# A minibinder for the strand and helix surface of a bacterial phosphatase domain

A binder at this site has to cover nonpolar side chains without stranding the charged groups and exposed backbone among them, all of which give up water on burial. The target is a bacterial tyrosine specific protein phosphatase domain-containing protein, and the binder is an 86-residue helical miniprotein. Every structure and outcome here is predicted, and none is measured.

Target: MIPFRKVELETSGSLYLHSMPGKEEPLAECFQALEETSVDRIICLNRQDELDEKSPDYAKAIADGTLPCEHIHFPIGNFGVPEDREAFLTLAKEFAEQLKAGKNILVHCAGGVGRTGTLASCITTALNKPLSLVTAAGGKAETDQQRELIASL

Starting design: SDREAERAAIRFLNREQHREAQRGRSYPAIYRALGPAGRERLIERLKRRARAAARRSGRLSPAEQRRLDRAVRRVVLRRFAPFRPQ

A model of the two together, with the target as the first chain:
């Protein structure tokens, strides 16, 4: 079974980080892990062309509505930051509230490190927890712009 | 049934997110940029498009249409409306 990387926030719901479903493992194994982990929502940070290129089975499952959980799409360019920073930061605060309310959330980009780590860091900051929890789960900002976005909270 | 309408709404809205993602846009951001009247106009547009998509698969009775309209609104609010803790 595929282990998702958990950010140890001590909230009722859990925050998980992962690479793009189906990219580095068969999609069915990722879906089984989503069910066994009881993930309620996937936050997808990829642009659509990345999904089509790197995991066409995942892109098809999204389009067919066959995912085992809710799919929220907020595309960010690789190594980039969102164009609408305010919406992104507002969403991060809302995901923090969802975690406190017991929702399990998985965040992914392609590799599960940079864009994923940026959102996870914003969520962690909104919970008043140290960013070392994100790096312990293998996520981290990879550019100065991503670090500046996190610091603007 | 209500379950079938819910599934149809989910498929439709996943495809709508897909279309906006090709442009680098996000439905959560789009929804939040709109005021209340704009959000209602967006929901009504999405209902019309969902009905059109459903009709390509077969006939849609008036009752099925009403169930689909309700399901579209429910899923839009669940996914894209701001989360409000109790």
């Amino acid at each position: 079974m595929i282990p998702f990387r958990k950010v140890e926030l001590e909230t009722s719901g859990s925050l998980y980080l992962h690479s793009m479903p189906g990219k580095e493992e068969p999609l069915a194994e990722c879906f089984q892990a989503l069910e066994e982990t009881s993930v309620d929502r996937i936050i997808c940070l990829n642009r659509q062309d990345e999904l089509d290129e790197k995991s066409p089975d995942y892109a098809k499952a999204i389009a067919d509505g066959t995912l085992p959980c809710e799919h929220i799409h907020f595309p960010i360019g690789n190594f980039g930051v969102p164009e609408d920073r305010e919406a992104f930061l507002t969403l991060a605060k809302e995901f923090a509230e969802q975690l406190k309310a017991g929702k399990n959330i998985l965040v992914h980009c392609a590799g599960g490190v940079g864009r994923t780590g940026t959102l996870a860091s914003c969520i962690t900051t909104a919970l008043n927890k140290p960013l070392s929890l994100v790096t312990a789960a293998g996520g981290k900002a990879e550019t100065d712009q991503q670090r500046e976005l996190i610091a603007s909270l | 049934s209500d379950r079938e309408a819910e599934r149809a709404a989910i498929r439709f809205l996943n495809r709508e997110q897909h279309r906006e993602a090709q442009r680098g846009r996000s439905y959560p951001a789009i929804y939040r940029a709109l005021g209340p009247a704009g959000r209602e106009r967006l929901i009504e547009r999405l209902k019309r498009r969902a009905r059109a998509a459903a009709r390509r698969s077969g006939r849609l009775s008036p009752a099925e249409q009403r169930r689909l309209d309700r399901a579209v609104r429910r899923v839009v609010l669940r996914r894209f409306a701001p989360f409000r803790p109790q």

Initially, binder helix 1 lies along target I62 to D64 and H71 to H73, helix 2 meets F74, L91 and E94, and helix 4 reaches from R41 and E70 to Q98. Each step modifies the working design, the best one so far.

## The loop and the contacts on either side

Step 1. Versus the working design, R to E at position 25 is predicted to bind far worse. This loop arginine only grazes target P75, and the variant cannot be placed reliably. So light a contact explains little, though reversing a charge could disturb the loop itself.

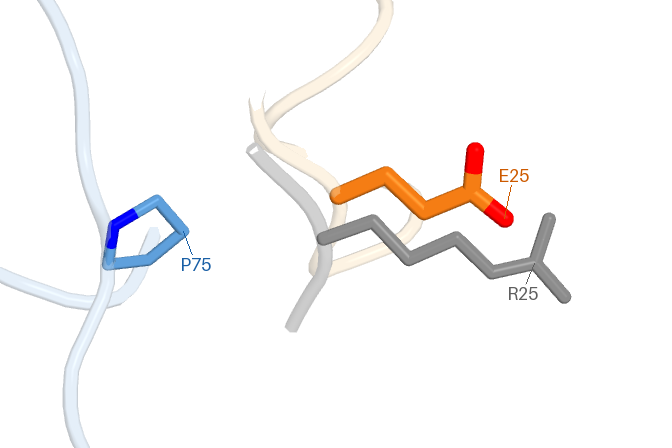
R to E at position 25 near target P75, with the old side chain gray, the new one orange and target residues blue. In every panel, a dashed line is a polar contact in that particular model; the discussion ignores those that don't recur across predictions.

Step 2. With R to E at position 78, predicted affinity is much lower. In helix 4, R78 forms a salt bridge with target E70 and a backbone hydrogen bond to target R41. No dependable pose remains, plausibly because glutamate turns attraction to E70 into repulsion.

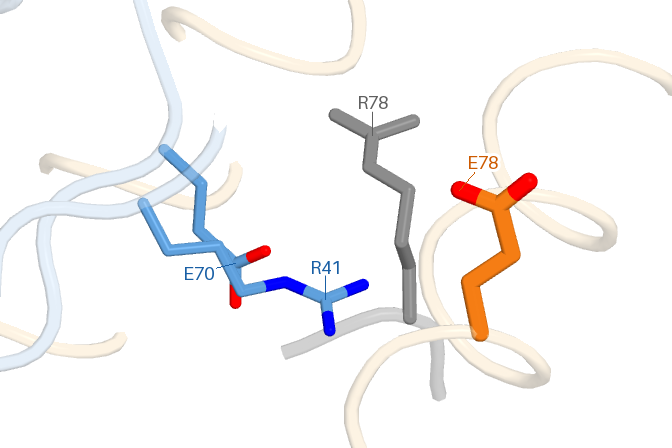
R to E at position 78, with target R41 and E70.

Step 3. When it comes to A to L at position 21 with R to F at position 79, modelled binding gets worse. Loop residue A21 rests on target H73 and P75, while R79 in helix 4 pairs with target E70 and lies against I72. The new placement is uncertain, and either substitution could be responsible.

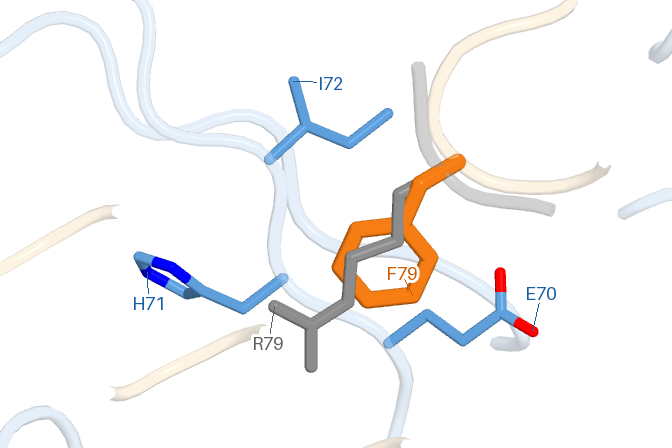
R to F at position 79, with target E70, H71 and I72.

Step 4. Given F to Y at position 83, we would expect greatly diminished binding. F83, at the end of helix 4, contacts target E97 and Q98 and hydrogen-bonds to E94 through backbone. Tyrosine adds only a hydroxyl, yet the complex becomes ill defined, perhaps because that group finds no partner.

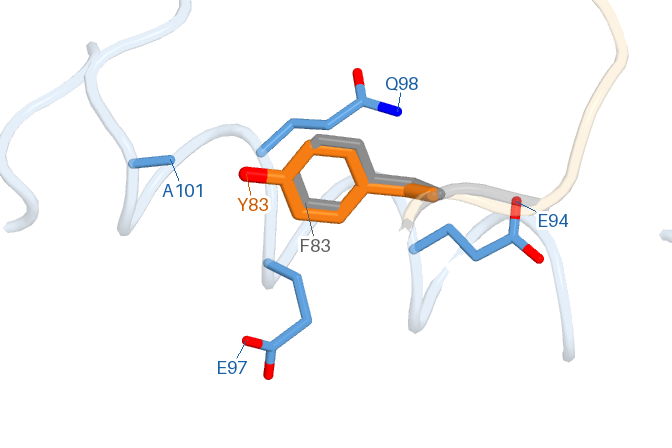
F to Y at position 83, with target E94, E97, Q98 and A101.

Step 5. In the modelled complex, Y to F at position 31 binds far less favorably. Y31 in helix 2 has no persistent target contact, so the interface does not explain why the pose becomes unreliable. Its hydroxyl may serve the binder's own fold.

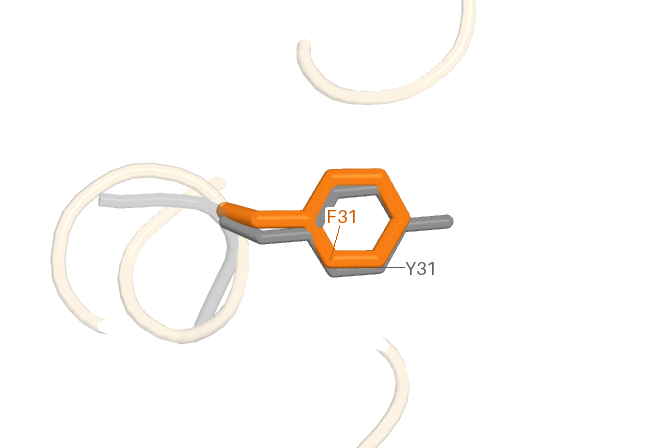
Y to F at position 31, laid onto the earlier pose, with no target residue close enough to draw.

Step 6. Against the working design, N to R at position 14 with R to M at position 32 is predicted to bind much worse. N14 in helix 1 touches target I62 and hydrogen-bonds to its backbone; R32 in helix 2 lies on target L91 and pairs with E94. Both polar interactions are put at risk, and no clear pose emerges. The starting design is still the working design.

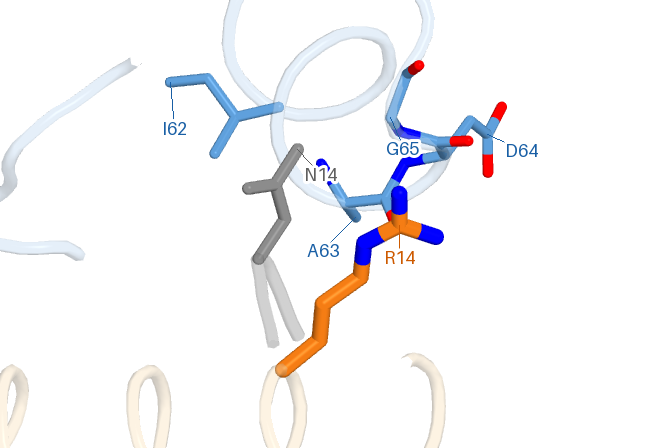
N to R at position 14, with target I62, A63, D64 and G65.

## Helix 4 and the binder loop

Step 7. With Q to N at position 22 and R to F at position 79, predicted affinity is far higher, and this becomes the working design. Shortening residue 22 releases its contact with target Q48. F79 gives up the salt bridge but lies across target E70 and I72, where a ring can cover nonpolar carbon.

The pose also shifts: binder R11 moves from target D64 to G65, and N14 leaves I62 to hydrogen-bond with the backbone of H71. The gain may owe much to this reseating, and cannot be assigned to either substitution alone.

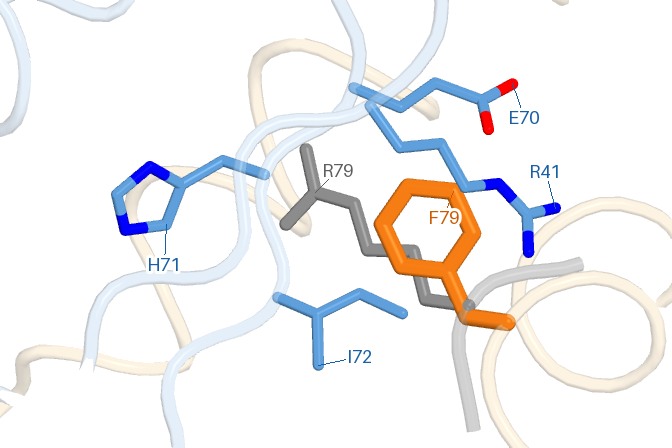
R to F at position 79, with target R41, E70, H71 and I72.

Step 8. For A to L at position 21 on its own, modelled binding gets much worse. A21 now has no lasting target contact, and the leucine variant has no trustworthy placement. Bulk here may crowd the loop or its approach to the target, which would also fit step 3.

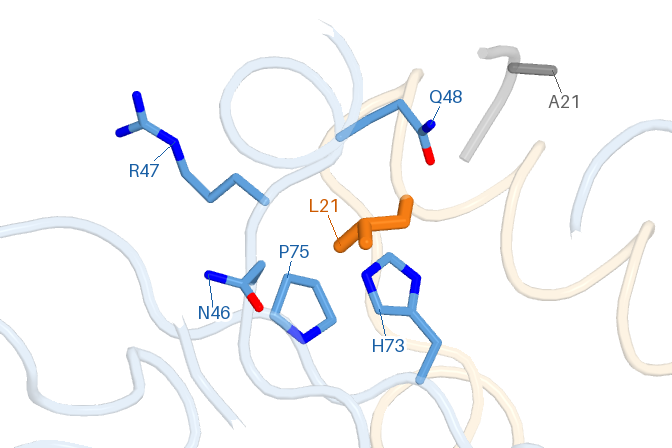
A to L at position 21, laid onto the earlier pose, with target N46, R47, Q48, H73 and P75.

Step 9. Given F to K at position 79, expected binding is sharply diminished. Lysine could in principle pair with target E70, but it lacks the broad face that covers E70 and I72, and the pose is unresolved. I infer that nonpolar coverage matters more here than charge.

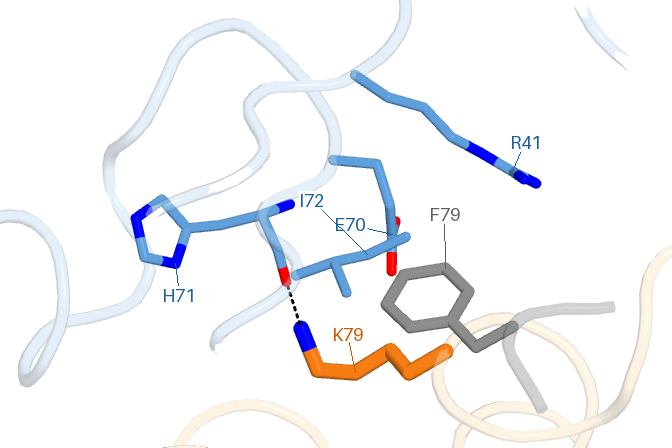
F to K at position 79, with target R41, E70, H71 and I72.

Step 10. In the computed complex, F to H at position 83 binds far less favorably. Since the shift, F83 rests on target T90, L91 and E94, and histidine yields no convincing replacement for that arrangement. Like tyrosine, it adds polarity where a hydrocarbon seems preferred.

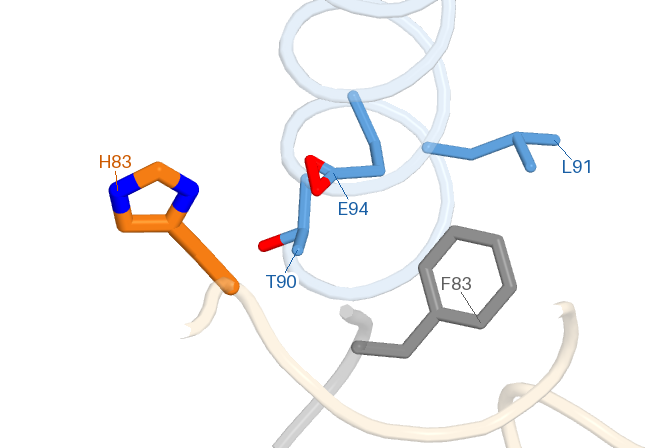
F to H at position 83, laid onto the earlier pose, with target T90, L91 and E94.

Step 11. Versus the working design, F to V at position 79 with P to G at position 82 is predicted to bind far worse, leaving no reliable pose. Valine has less reach toward target E70 and I72, while glycine removes the proline ring that touches target E94 and loosens the backbone. Either could account for the loss.

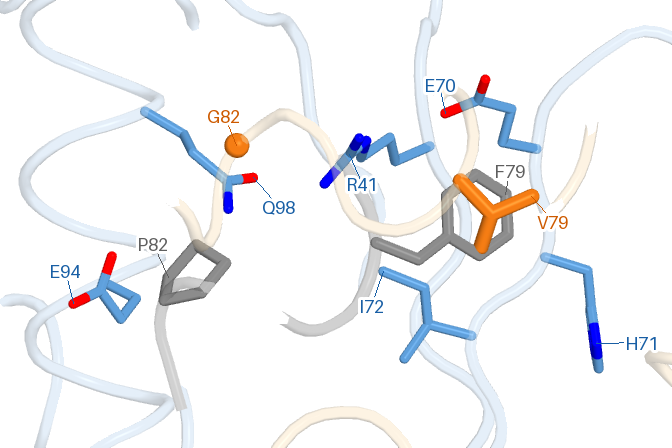
F to V at position 79 and P to G at position 82, with target R41, E70, H71, I72, E94 and Q98.

## The polar contacts of helices 1, 2 and 4

Step 12. With R to Y at position 32 and R to H at position 78, predicted affinity is much lower. R32 now pairs with target E86 and touches A87; R78 pairs with target E70, despite the like charge of R41 nearby. Losing both positive charges could explain the uncertain placement, though their shares are unknown.

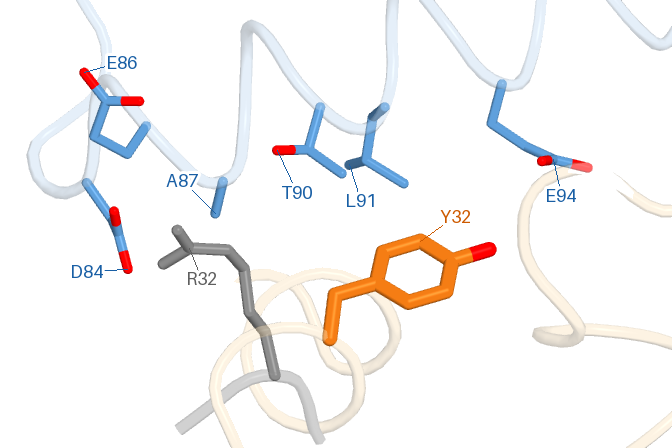
R to Y at position 32, with target D84, E86, A87, T90, L91 and E94.

Step 13. As for H to S at position 18 with R to Y at position 32, modelled binding gets far worse, with no settled pose. H18 in helix 1 hydrogen-bonds to target Q48, H71 and H73 and fits against I62. Serine is probably too short to do all that, but the loss of R32 clouds the comparison.

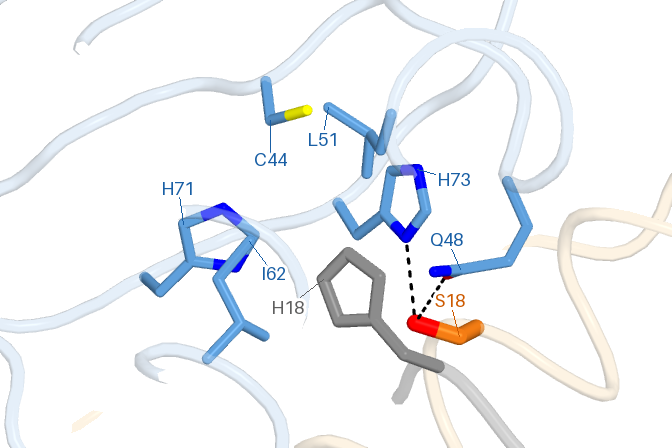
H to S at position 18, with target C44, Q48, L51, I62, H71 and H73.

Step 14. Given R to N at position 15, we would expect greatly diminished binding. R15 leans on target A63, and the variant cannot be positioned with confidence. Asparagine is shorter and favors helices less, so it may cost both that contact and some stability in helix 1.

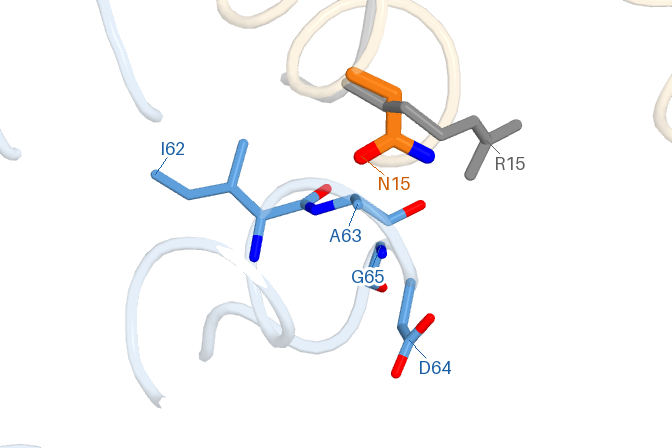
R to N at position 15, laid onto the earlier pose, with target I62, A63, D64 and G65.

Step 15. In the modelled complex, N to R at position 14 alone binds far less favorably. N14 nestles against target L67, E70 and H71 and hydrogen-bonds to the backbone of C69 and H71. A compact amide can both donate and accept along a strand edge. Arginine, again without a credible pose, probably overshoots that geometry.

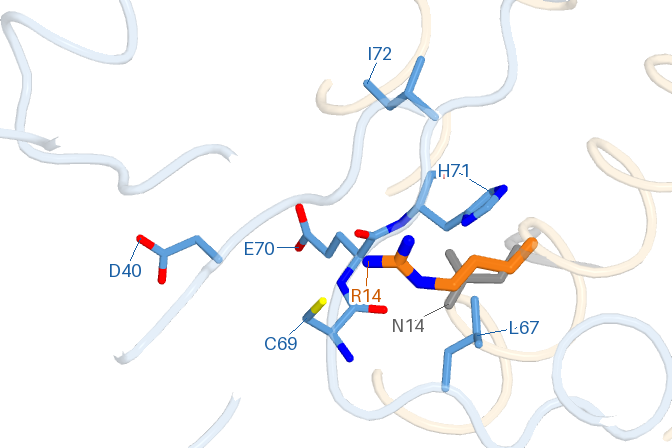
N to R at position 14, laid onto the earlier pose, with target D40, L67, C69, E70, H71 and I72.

## The nonpolar patch and the flanks of helix 1

Step 16. Versus the working design, P to I at position 28 is predicted to bind better, and it is carried forward. Near the start of helix 2, proline touches target F74; isoleucine keeps that contact and also reaches L91. The larger aliphatic group seems to cover this hydrophobic patch more fully.

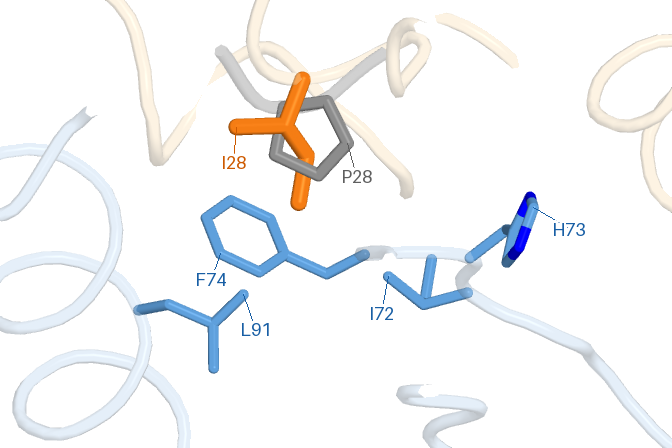
P to I at position 28, with target I72, H73, F74 and L91.

Step 17. With E to D at position 16, predicted affinity is higher, and this too joins the working design. Neither side chain at this helix 1 position keeps contact with the target, and the charge is unchanged, so the contacts offer no explanation.

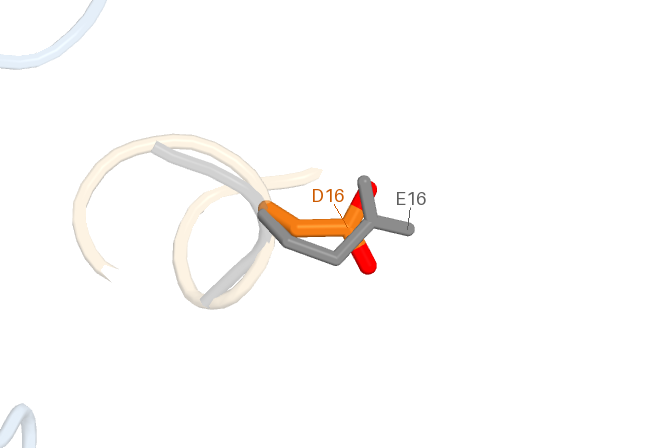
E to D at position 16, with no target residue close enough to draw.

Step 18. For F to L at position 83, modelled binding stays about where it was, and phenylalanine is retained. F83 by now lies on target L91, E94 and F95, whereas leucine meets E97 and Q98 and hydrogen-bonds to E94 through backbone.

Elsewhere, binder I28 trades target F74 for I72, R32 trades A87 for a salt bridge with E94, S26 gains a hydrogen bond to the H73 backbone, and I10 loses E70. These exchanges apparently balance, suggesting that position 83 needs hydrophobicity more than aromaticity.

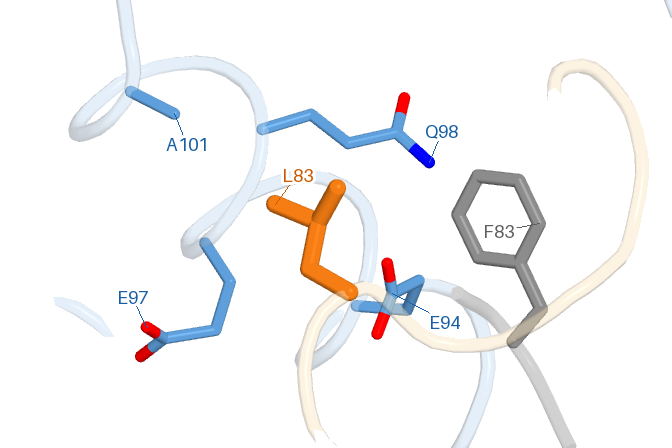
F to L at position 83, with the old binder laid onto the new pose and target E94, E97, Q98 and A101 drawn.

Step 19. Given R to T at position 11, expected binding is greatly diminished. Threonine still touches target G65, and binder I28 even gains target I72, so the contacts do not account for the drop. Lost positive charge or a less stable helix 1 might.

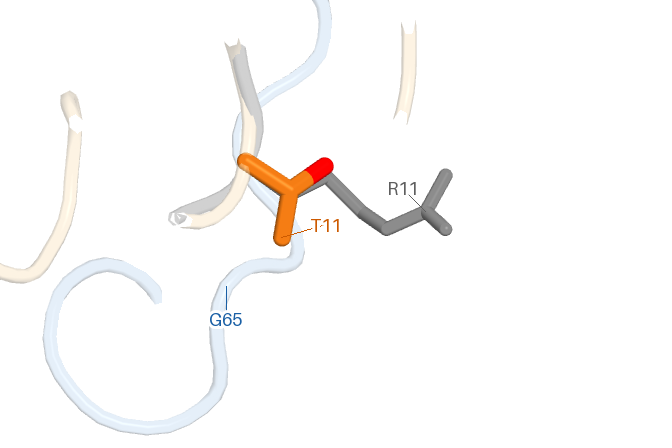
R to T at position 11, with target G65.

## What this surface asks of a binder

The best design comes from step 17 and carries E to D at position 16, Q to N at position 22, P to I at position 28 and R to F at position 79. It is predicted to bind far better than the start, with a confidently modelled interface.

Final design: SDREAERAAIRFLNRDQHREANRGRSYIAIYRALGPAGRERLIERLKRRARAAARRSGRLSPAEQRRLDRAVRRVVLRFFAPFRPQ

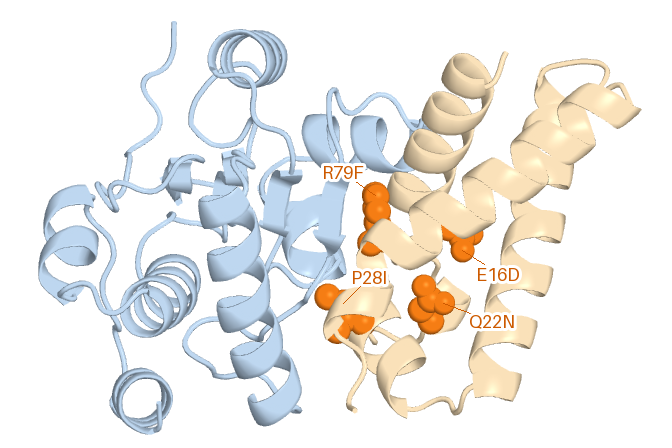
The whole final complex, with the target pale blue, the binder pale orange and side chains that differ from the start as orange spheres.

The predictions favor polar groups fitted to the target's strand edge. Binder N14 supplies a compact amide to the backbone of C69 and H71, Q17 hydrogen-bonds to the backbone of H71 and H73, and H18 engages Q48 and H71. Of these, only N14 is tested alone.

Alongside, they favor nonpolar coverage: phenylalanine at binder position 79 over target E70 and I72, isoleucine at 28 by F74, and phenylalanine at 83 against L91, E94 and F95, with leucine there about equal. Arginine is favored at binder position 78, opposite E70, and at 11 and 15 on the flank. R32 and P82 also touch the target, but are changed only in pairs.

The predictions disfavor glutamate at binder positions 25 and 78, arginine at 14, leucine at 21, lysine at 79 and polar rings at 83. They also urge caution away from the interface, since small changes at positions 16 and 31 move predicted binding in opposite directions.